# Paired replacements in a nanobody against a cupin domain-containing protein

The target is a cupin domain-containing protein from a Deltaproteobacteria bacterium.

Target sequence: MNTTAAARAQENETPKAQLFSLKTPYMQQGRVTQLVAETPNMRIHTKINAEGGENELHTHLAEDHSFIVLEGEMTVFDEKGNQMVVKPYQGVLLPKGAYYRYLNTGDGNLVVLRIGAGVPNKPKAGEPKRIRPDGREILGGSVENKTVPPIEMPGKFFAESAG

Starting nanobody, numbered sequentially: QVQLQESGGGLVQAGGSLRLSCAASGNTLGTYKTGWYRQAPGKEREFVAAIRSDGSASYADSVKGRFTISRDNAKNTVYLQMNSLKPEDTAVYYCASRGGLYWGQGTQVTVSS

Predicted structure:
Amino acid sequence: MNTTAAARAQENETPKAQLFSLKTPYMQQGRVTQLVAETPNMRIHTKINAEGGENELHTHLAEDHSFIVLEGEMTVFDEKGNQMVVKPYQGVLLPKGAYYRYLNTGDGNLVVLRIGAGVPNKPKAGEPKRIRPDGREILGGSVENKTVPPIEMPGKFFAESAG
Amino acid sequence: QVQLQESGGGLVQAGGSLRLSCAASGNTLGTYKTGWYRQAPGKEREFVAAIRSDGSASYADSVKGRFTISRDNAKNTVYLQMNSLKPEDTAVYYCASRGGLYWGQGTQVTVSS
């Protein structure tokens, strides 16, 4: 489910700070992507990968994209296959137009904070949101792992606080 | 320098069993997760099973209850015991370390009806 920050201020009032939580289910397999906050210029998600569910190589045309690793290990690849290992409390900034894919190369779940931004962070009319190097639009999910349906660990949460 | 070598594939009749092995050099399999993936002709590579450093395992639903992943740290080897094989299990089986950072060359499993 994609929920806008449900507490966003009414349109005719002063914008208000939005409190959000990173509480997100751990996964037995596949990936979860949870929207936790947004504005027209910014989206913040928690992403958690177990086995499978990574996207194929792509770029975002309207959004600078970043990952901050909170648990586990992420390896990022560019279109030439160059690798960058991102460990907990490190991040990778992917300016719009930069091609990337990533793998969960750690031993357990990969937990990342994903922040996307632009002015605005959506494409112009008629332009795709994400493309492959051949220019075709990608909708999500790794081609290699598309058949790995997400299964949550029952009752296990990242950022487990009173909830 | 990390090398993974699969073995144990072959031809087997439906209902039979095979044990695949993945031997590693250049890293210690017990320190990192190791997984098995498979690819049938004309299909995408799919997840089969993984074993983590603590010995816990995950399985794709299609193989749960029939396949068992295990590890022998002394031999630096991960195994996939495949029981009650079906023609749908026919594929090249690949060993992968660290979520797909390193791959073996694959071993063919063919299940005849």
């Amino acid at each position: 489910m994609n929920t806008t920050a449900a507490a966003r201020a009414q349109e005719n009032e002063t914008p208000k700070a939005q409190l959000f939580s990173l509480k997100t289910p751990y996964m037995q397999q596949g990936r979860v992507t949870q929207l936790v906050a947004e504005t027209p210029n910014m989206r913040i998600h928690t992403k958690i990968n177990a086995e499978g569910g990574e996207n194929e190589l792509h770029t975002h045309l309207a959004e600078d994209h970043s990952f901050i690793v909170l648990e586990g290990e992420m390896t990022v690849f560019d279109e030439k296959g160059n690798q960058m290992v991102v460990k907990p409390y490190q991040g990778v900034l992917l300016p719009k137009g930069a091609y990337y894919r990533y793998l969960n190369t750690g031993d357990g779940n990969l937990v990342v904070l994903r922040i996307g931004a632009g002015v605005p962070n959506k494409p112009k009319a008629g332009e795709p949101k994400r493309i492959r190097p051949d220019g075709r639009e990608i909708l999500g999910g790794s081609v290699e792992n598309k058949t790995v349906p997400p299964i949550e660990m029952p009752g296990k949460f990242f950022a487990e606080s009173a909830g | 320098q990390v090398q993974l070598q699969e073995s144990g594939g072959g031809l087997v009749q439906a209902g039979g069993s095979l044990r695949l092995s993945c031997a590693a050099s250049g890293n210690t399999l017990g320190t990192y997760k190791t997984g098995w993936y498979r690819q049938a002709p004309g299909k995408e590579r799919e997840f089969v099973a993984a074993i983590r450093s603590d010995g816990s395992a995950s399985y794709a639903d299609s193989v749960k209850g029939r396949f068992t992943i295990s590890r022998d740290n002394a031999k630096n080897t991960v195994y996939l015991q495949m029981n009650s094989l079906k023609p749908e299990d026919t594929a090249v089986y690949y060993c992968a370390s660290r979520g797909g950072l390193y791959w073996g060359q694959g071993t063919q499993v063919t299940v005849s009806s």

All structures and binding outcomes are predictions from modeled interfaces, not measurements.

## 1. Ser53Tyr and Gly99Met

With the starting nanobody as the template, Ser53Tyr in CDR2 and Gly99Met in CDR3 give a large predicted loss. Ser53 hydrogen-bonds to target Asp107 through both backbone and side chain, while Gly99 grazes target Leu103 and Asn104. The candidate cannot be placed reliably, perhaps because neither site accommodates added bulk.

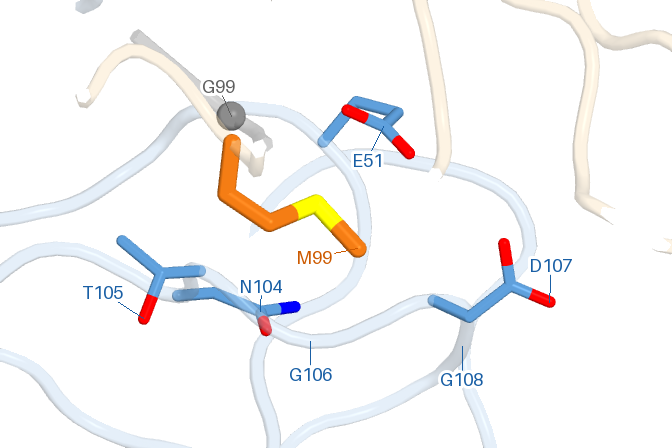
Gly99Met is overlaid on the template's pose, with the old residue gray, the new one orange and target residues, including Glu51 and Asn104, blue. The close-ups each come from a single predicted structure, whose polar contacts are dashed; the text counts only contacts that most of the models share.

## 2. Ser58Leu and Leu101Ile

Combining Ser58Leu in CDR2 with Leu101Ile in CDR3 is predicted to be deleterious. Ser58 only brushes target Gln28, whereas Leu101 rests against target Phe77 and Thr105. Isoleucine branches nearer the backbone and may fit this patch less well, although the candidate's pose is uncertain.

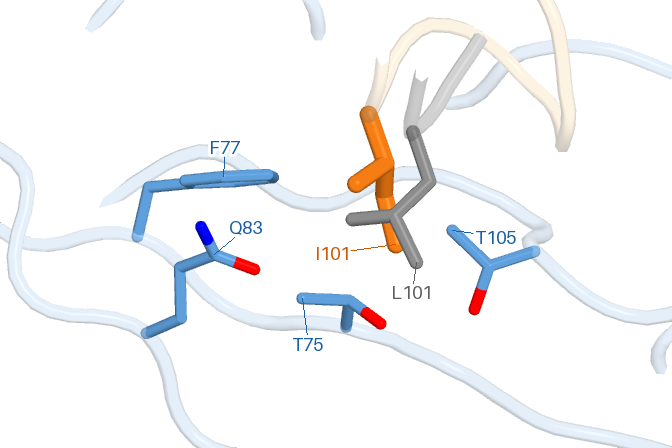
Leu101Ile is shown with target Phe77 and Thr105.

## 3. Tyr32Leu and Gly99Pro

A large predicted loss follows Tyr32Leu in CDR1 and Gly99Pro in CDR3. Tyr32 lightly touches target Asp107, and Gly99 also makes little contact. No dependable pose emerges, but proline could exclude a loop conformation that glycine allows.

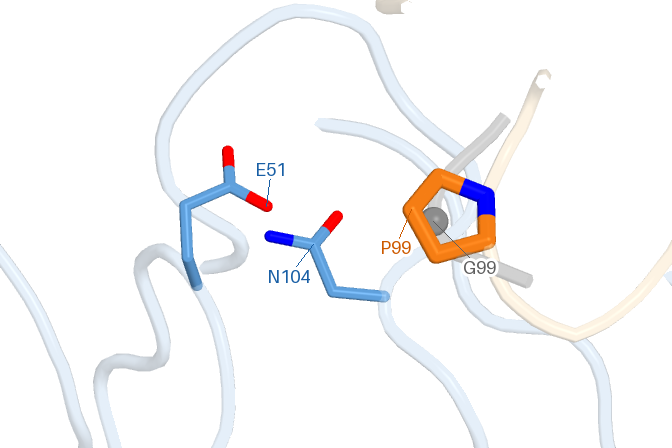
Gly99Pro is overlaid on the template's pose beside target Glu51 and Asn104.

## 4. Arg98Lys and Gly100Arg

The CDR3 replacements Arg98Lys and Gly100Arg produce a predicted loss. Arg98 forms a salt bridge with target Glu73 and lies against target Thr105, while Gly100 skims target Leu103. The new contacts are uncertain. Lysine keeps the charge but may lack the reach, or arginine may disturb the loop.

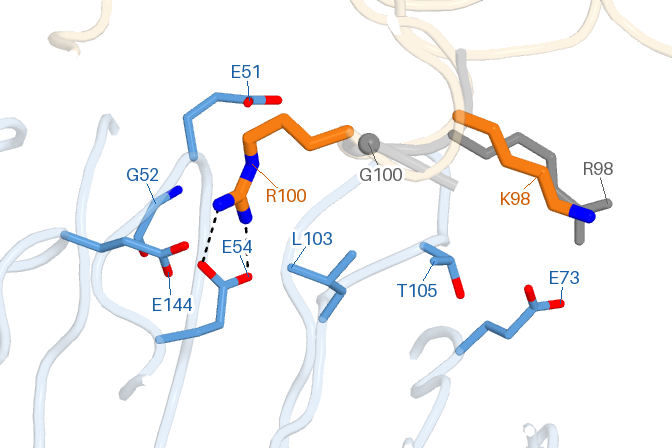
Arg98Lys and Gly100Arg appear with target Glu51, Glu73, Leu103 and Thr105.

## 5. Thr31Ser and Lys33Arg

The CDR1 replacements Thr31Ser and Lys33Arg produce a predicted gain, and this candidate becomes the template. Like lysine, Arg33 forms a salt bridge with target Glu51 and hydrogen bonds with target Gly106 and Asp107. It also bonds to the backbone and side chain of target Asn104, and binder Arg98 gains a hydrogen bond to the backbone of target Thr105.

Ser31 loses threonine's faint contact with target Asp107. Arginine, whose guanidinium group can serve several acceptors at once, is therefore the likelier contributor, though it is not tested alone.

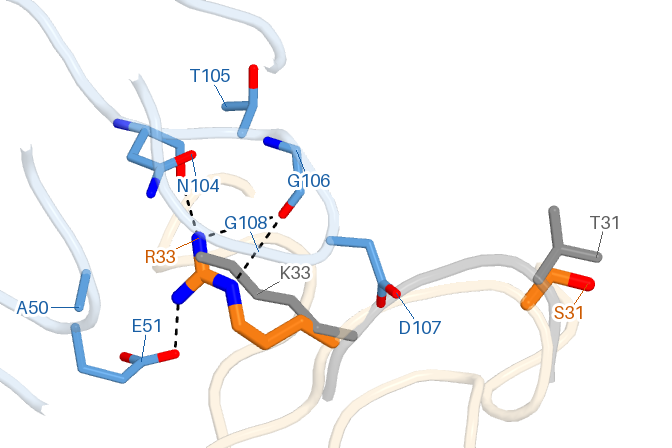
Thr31Ser and Lys33Arg are shown with target Glu51, Asn104, Gly106 and Asp107.

## 6. Ser53Tyr and Ser58Asn

Together, Ser53Tyr and Ser58Asn in CDR2 are predicted to be strongly deleterious. The candidate has no reliable placement, as with the earlier Tyr53 pairing. A bulky ring probably cannot reproduce serine's close hydrogen bonding to target Asp107, while Ser58 has little contact to lose.

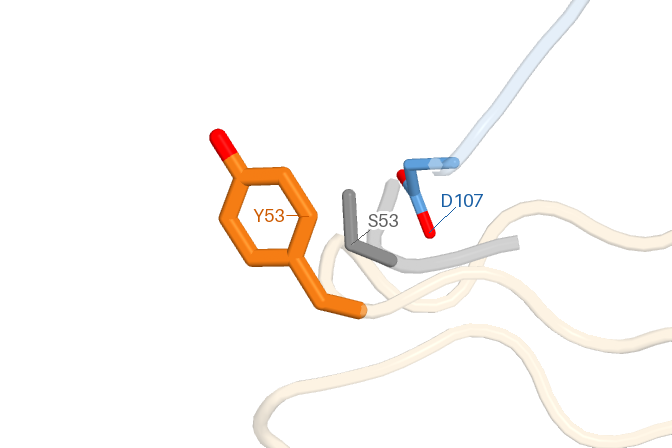
Ser53Tyr is shown beside target Asp107.

## 7. Tyr32Arg and Arg33Lys

Pairing Tyr32Arg with the reversion Arg33Lys in CDR1 brings a large predicted loss. Arg32 only grazes target Thr105 and Asp107. Lys33 keeps the salt bridge to target Glu51 and the backbone bond to Asp107, but lacks the hydrogen bonds to target Asn104 and Gly106. Bonds from binder Tyr37 to target Glu51 and binder Arg98 to target Thr105 also disappear. Positive charge alone appears insufficient here.

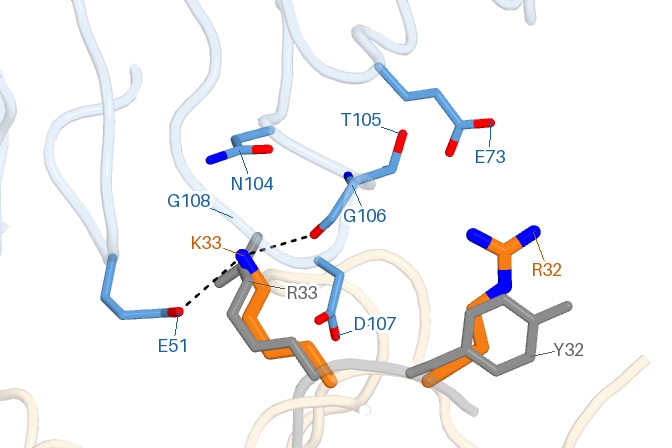
Tyr32Arg and Arg33Lys appear with target Glu51, Asn104, Thr105 and Asp107.

## 8. Tyr59Phe and Leu101Asn

The candidate carrying Tyr59Phe in CDR2 and Leu101Asn in CDR3 shows a large predicted loss. Tyr59 has only marginal contact with target Gln29, whereas Leu101 covers target Phe77 and Thr105. Polar asparagine is plausibly a poor partner for the aromatic ring, but no trustworthy pose confirms this.

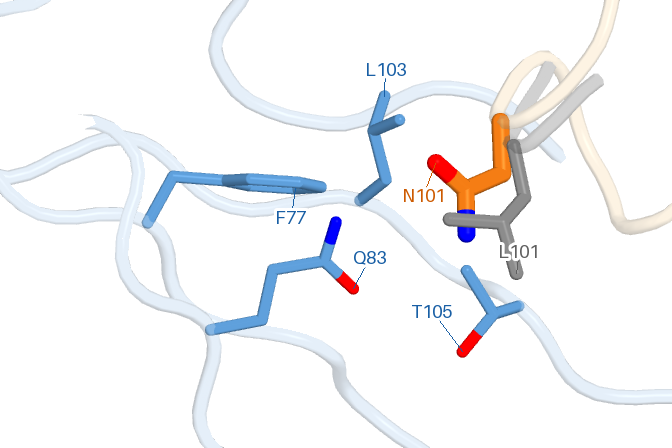
Leu101Asn is shown with target Phe77, Leu103 and Thr105.

## 9. Tyr59Asn and Gly99Gln

Tyr59Asn in CDR2 with Gly99Gln in CDR3 is predicted to be strongly deleterious. Both original residues touch the target only lightly and the new arrangement is unresolved, so contacts do not explain the result. It does fit a need for glycine's small size or flexibility at position 99.

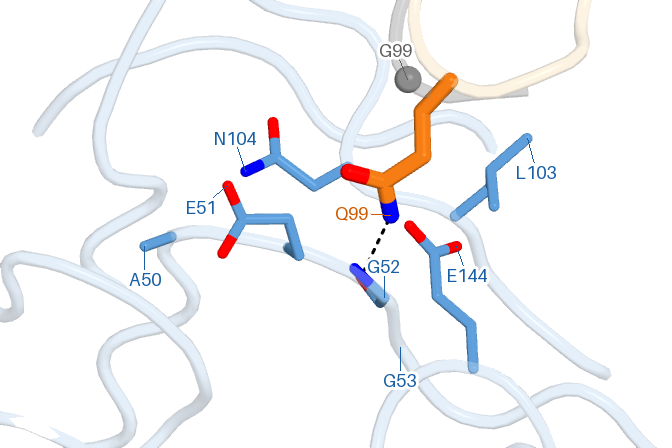
Gly99Gln appears with target Glu51, Leu103 and Asn104.

## 10. Ser53Glu and Gly100Ile

For Ser53Glu in CDR2 and Gly100Ile in CDR3, the predicted loss is large. Glutamate replaces a hydrogen-bond partner of target Asp107 with a like charge, and isoleucine adds bulk near target Leu103. Without a reliable pose, repulsion and crowding both remain possible causes.

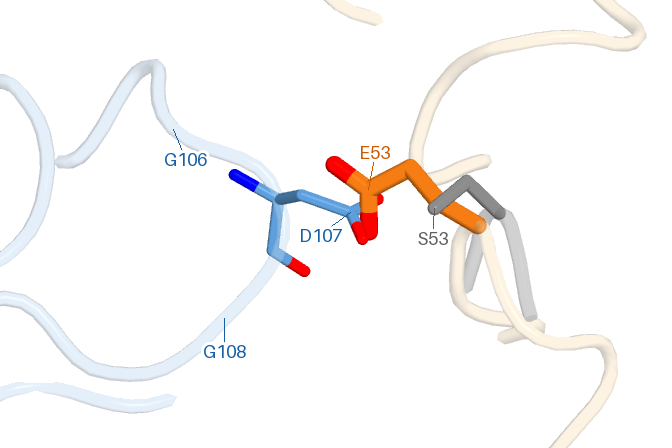
Ser53Glu is overlaid on the template's pose near target Gly106, Asp107 and Gly108.

## 11. Ser56Thr and Tyr59Gly

Ser56Thr and Tyr59Gly, both in CDR2, are predicted to be beneficial and pass into the template. Position 56 has no stable target contact before or after, and Gly59 brushes target Gln29 as tyrosine does. Binder framework residue Tyr37 now leans on target Glu51, suggesting a small adjustment in fit, but contacts at the replaced positions do not explain the gain.

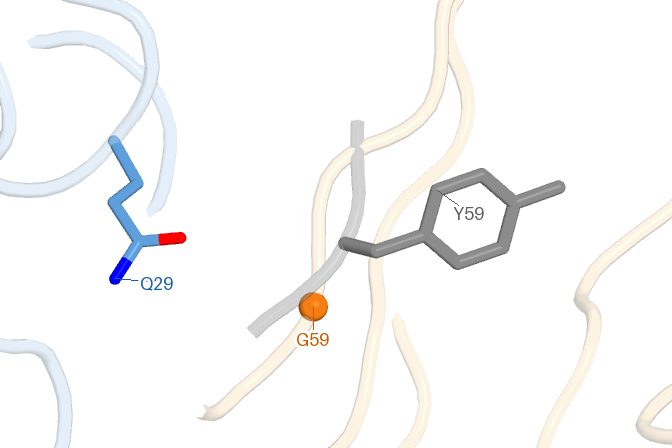
Tyr59Gly is shown beside target Gln29.

## 12. Ala50Tyr and Ser58Ala

Introducing Ala50Tyr and Ser58Ala into CDR2 yields a predicted gain, and both are carried forward. Tyr50 keeps alanine's contact with target Glu51 and adds a hydrogen bond to the backbone of target Gln28. Ala58 settles against that glutamine, which serine only grazes.

Elsewhere, binder Tyr32, Arg33 and Phe47 gain packing against target Gly106, Asn104 and Thr147, respectively. Arg33 loses its packing with target Glu51 and Asp107, as does Tyr37 with Glu51. Firmer engagement of Gln28 may underlie the gain, and either replacement could contribute.

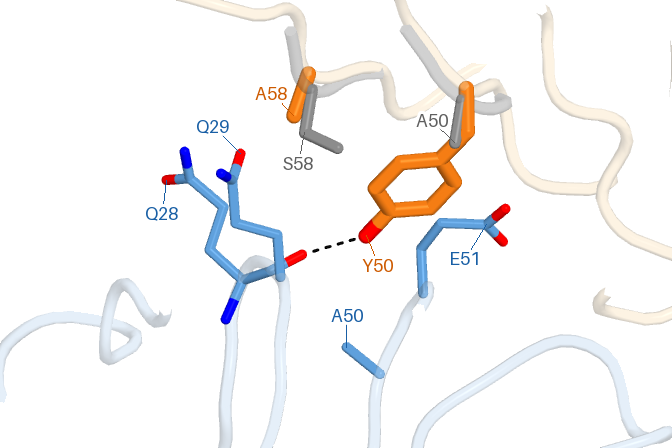
Ala50Tyr and Ser58Ala appear with target Gln28, Gln29, Ala50 and Glu51.

## 13. Arg52His and Gly99His

Arg52His in CDR2 and Gly99His in CDR3 lead to a large predicted loss. In the template, Arg52 forms a salt bridge with target Asp107, which the shorter, mostly neutral histidine is unlikely to match. Gly99 lies near target Glu51, Leu103 and Asn104, where a ring may not fit. The candidate's own contacts are undetermined.

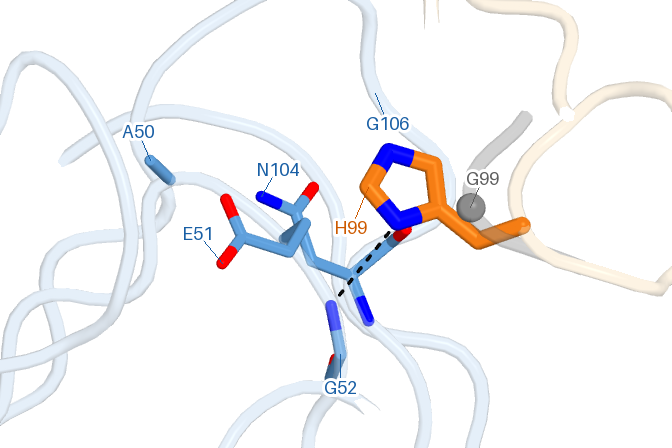
Gly99His is shown with target Glu51, Asn104 and Gly106.

## 14. Tyr50Trp and Gly100Val

The combination of Tyr50Trp in CDR2 and Gly100Val in CDR3 is predicted to be strongly deleterious. Tryptophan is larger than tyrosine and lacks the hydroxyl suited to bonding with the backbone of target Gln28. Valine may also stiffen CDR3 near target Leu103. The pose is too uncertain to separate these explanations.

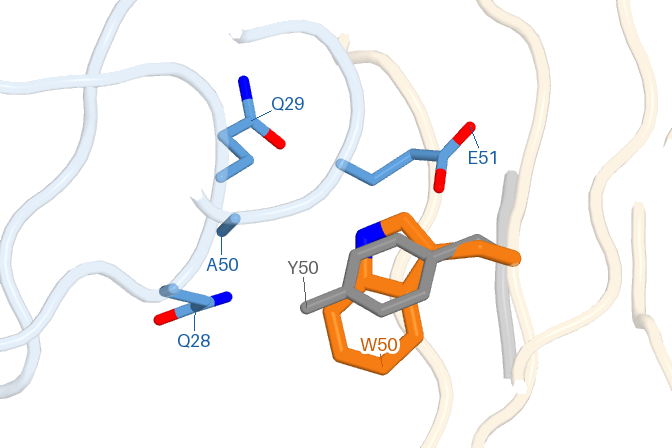
Tyr50Trp appears with target Gln28, Gln29 and Glu51.

## 15. Tyr50His and Arg98Trp

With Tyr50His in CDR2 and Arg98Trp in CDR3, the candidate incurs a large predicted loss. Tryptophan cannot form arginine's salt bridge with target Glu73, and histidine may fall short of target Gln28. Both explanations rest on the template, since the candidate finds no convincing placement.

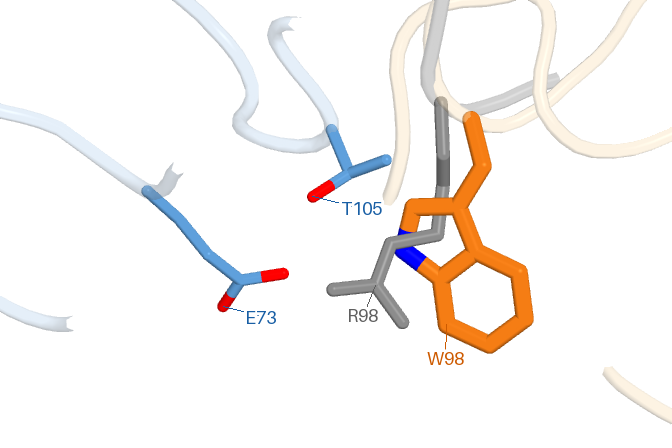
Arg98Trp is shown with target Glu73 and Thr105.

## 16. Gly99Asn and Gly100Arg

Gly99Asn and Gly100Arg in CDR3 are predicted to be strongly deleterious, although both make more contact than the glycines. Asn99 hydrogen-bonds to the backbone of target Asn104, and Arg100 forms salt bridges with target Glu51 and Glu54 while resting on Leu103. However, binder Arg33 loses its hydrogen bonds to target Asn104, and binder Tyr32 its packing against target Gly106. The new interactions may displace more valuable ones.

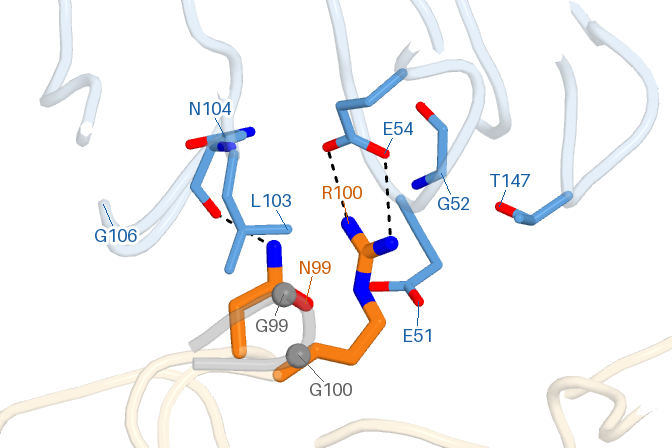
Gly99Asn and Gly100Arg appear with target Glu51, Glu54, Leu103 and Asn104.

## Final design and target preferences

Candidate 12 is the best design, with a large predicted gain over the start. It carries Thr31Ser, Lys33Arg, Ala50Tyr, Ser56Thr, Ser58Ala and Tyr59Gly, and its interface is modeled with confidence.

Final sequence: QVQLQESGGGLVQAGGSLRLSCAASGNTLGSYRTGWYRQAPGKEREFVAYIRSDGTAAGADSVKGRFTISRDNAKNTVYLQMNSLKPEDTAVYYCASRGGLYWGQGTQVTVSS

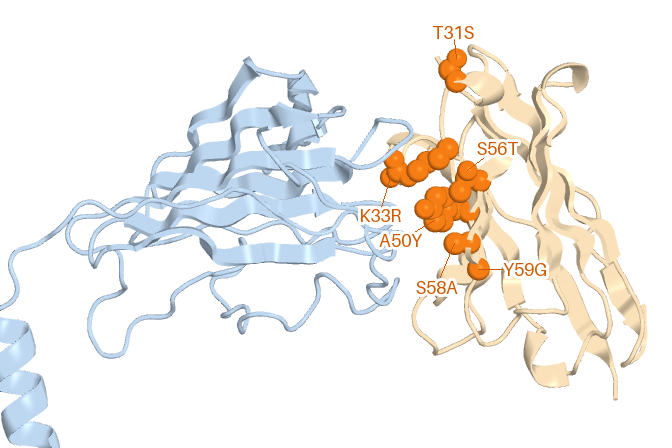
The final complex shows the target in pale blue and the binder in pale orange, with side chains that differ from the start as orange spheres.

Because all replacements come in pairs, preferences at single positions are inferences. The predictions favor arginines facing the target's acidic residues: binder Arg33 at Glu51, Arg52 at Asp107 and Arg98 at Glu73. They also favor keeping Arg33 bonded to target Asn104 and a small hydrogen-bonding residue, Ser53, beside target Asp107.

Around this polar core, they favor Tyr50 and a compact Ala58 at target Gln28, and hydrophobic Leu101 against target Phe77. Framework aromatics Tyr37 and Phe47, which are never varied, cover target Thr147 and Val148.

The predictions disfavor bulk or negative charge at binder position 53, other rings at 50 and a polar side chain at 101. They also favor leaving Gly99 and Gly100 intact, since every candidate that replaces either shows a predicted loss, even when it adds contacts.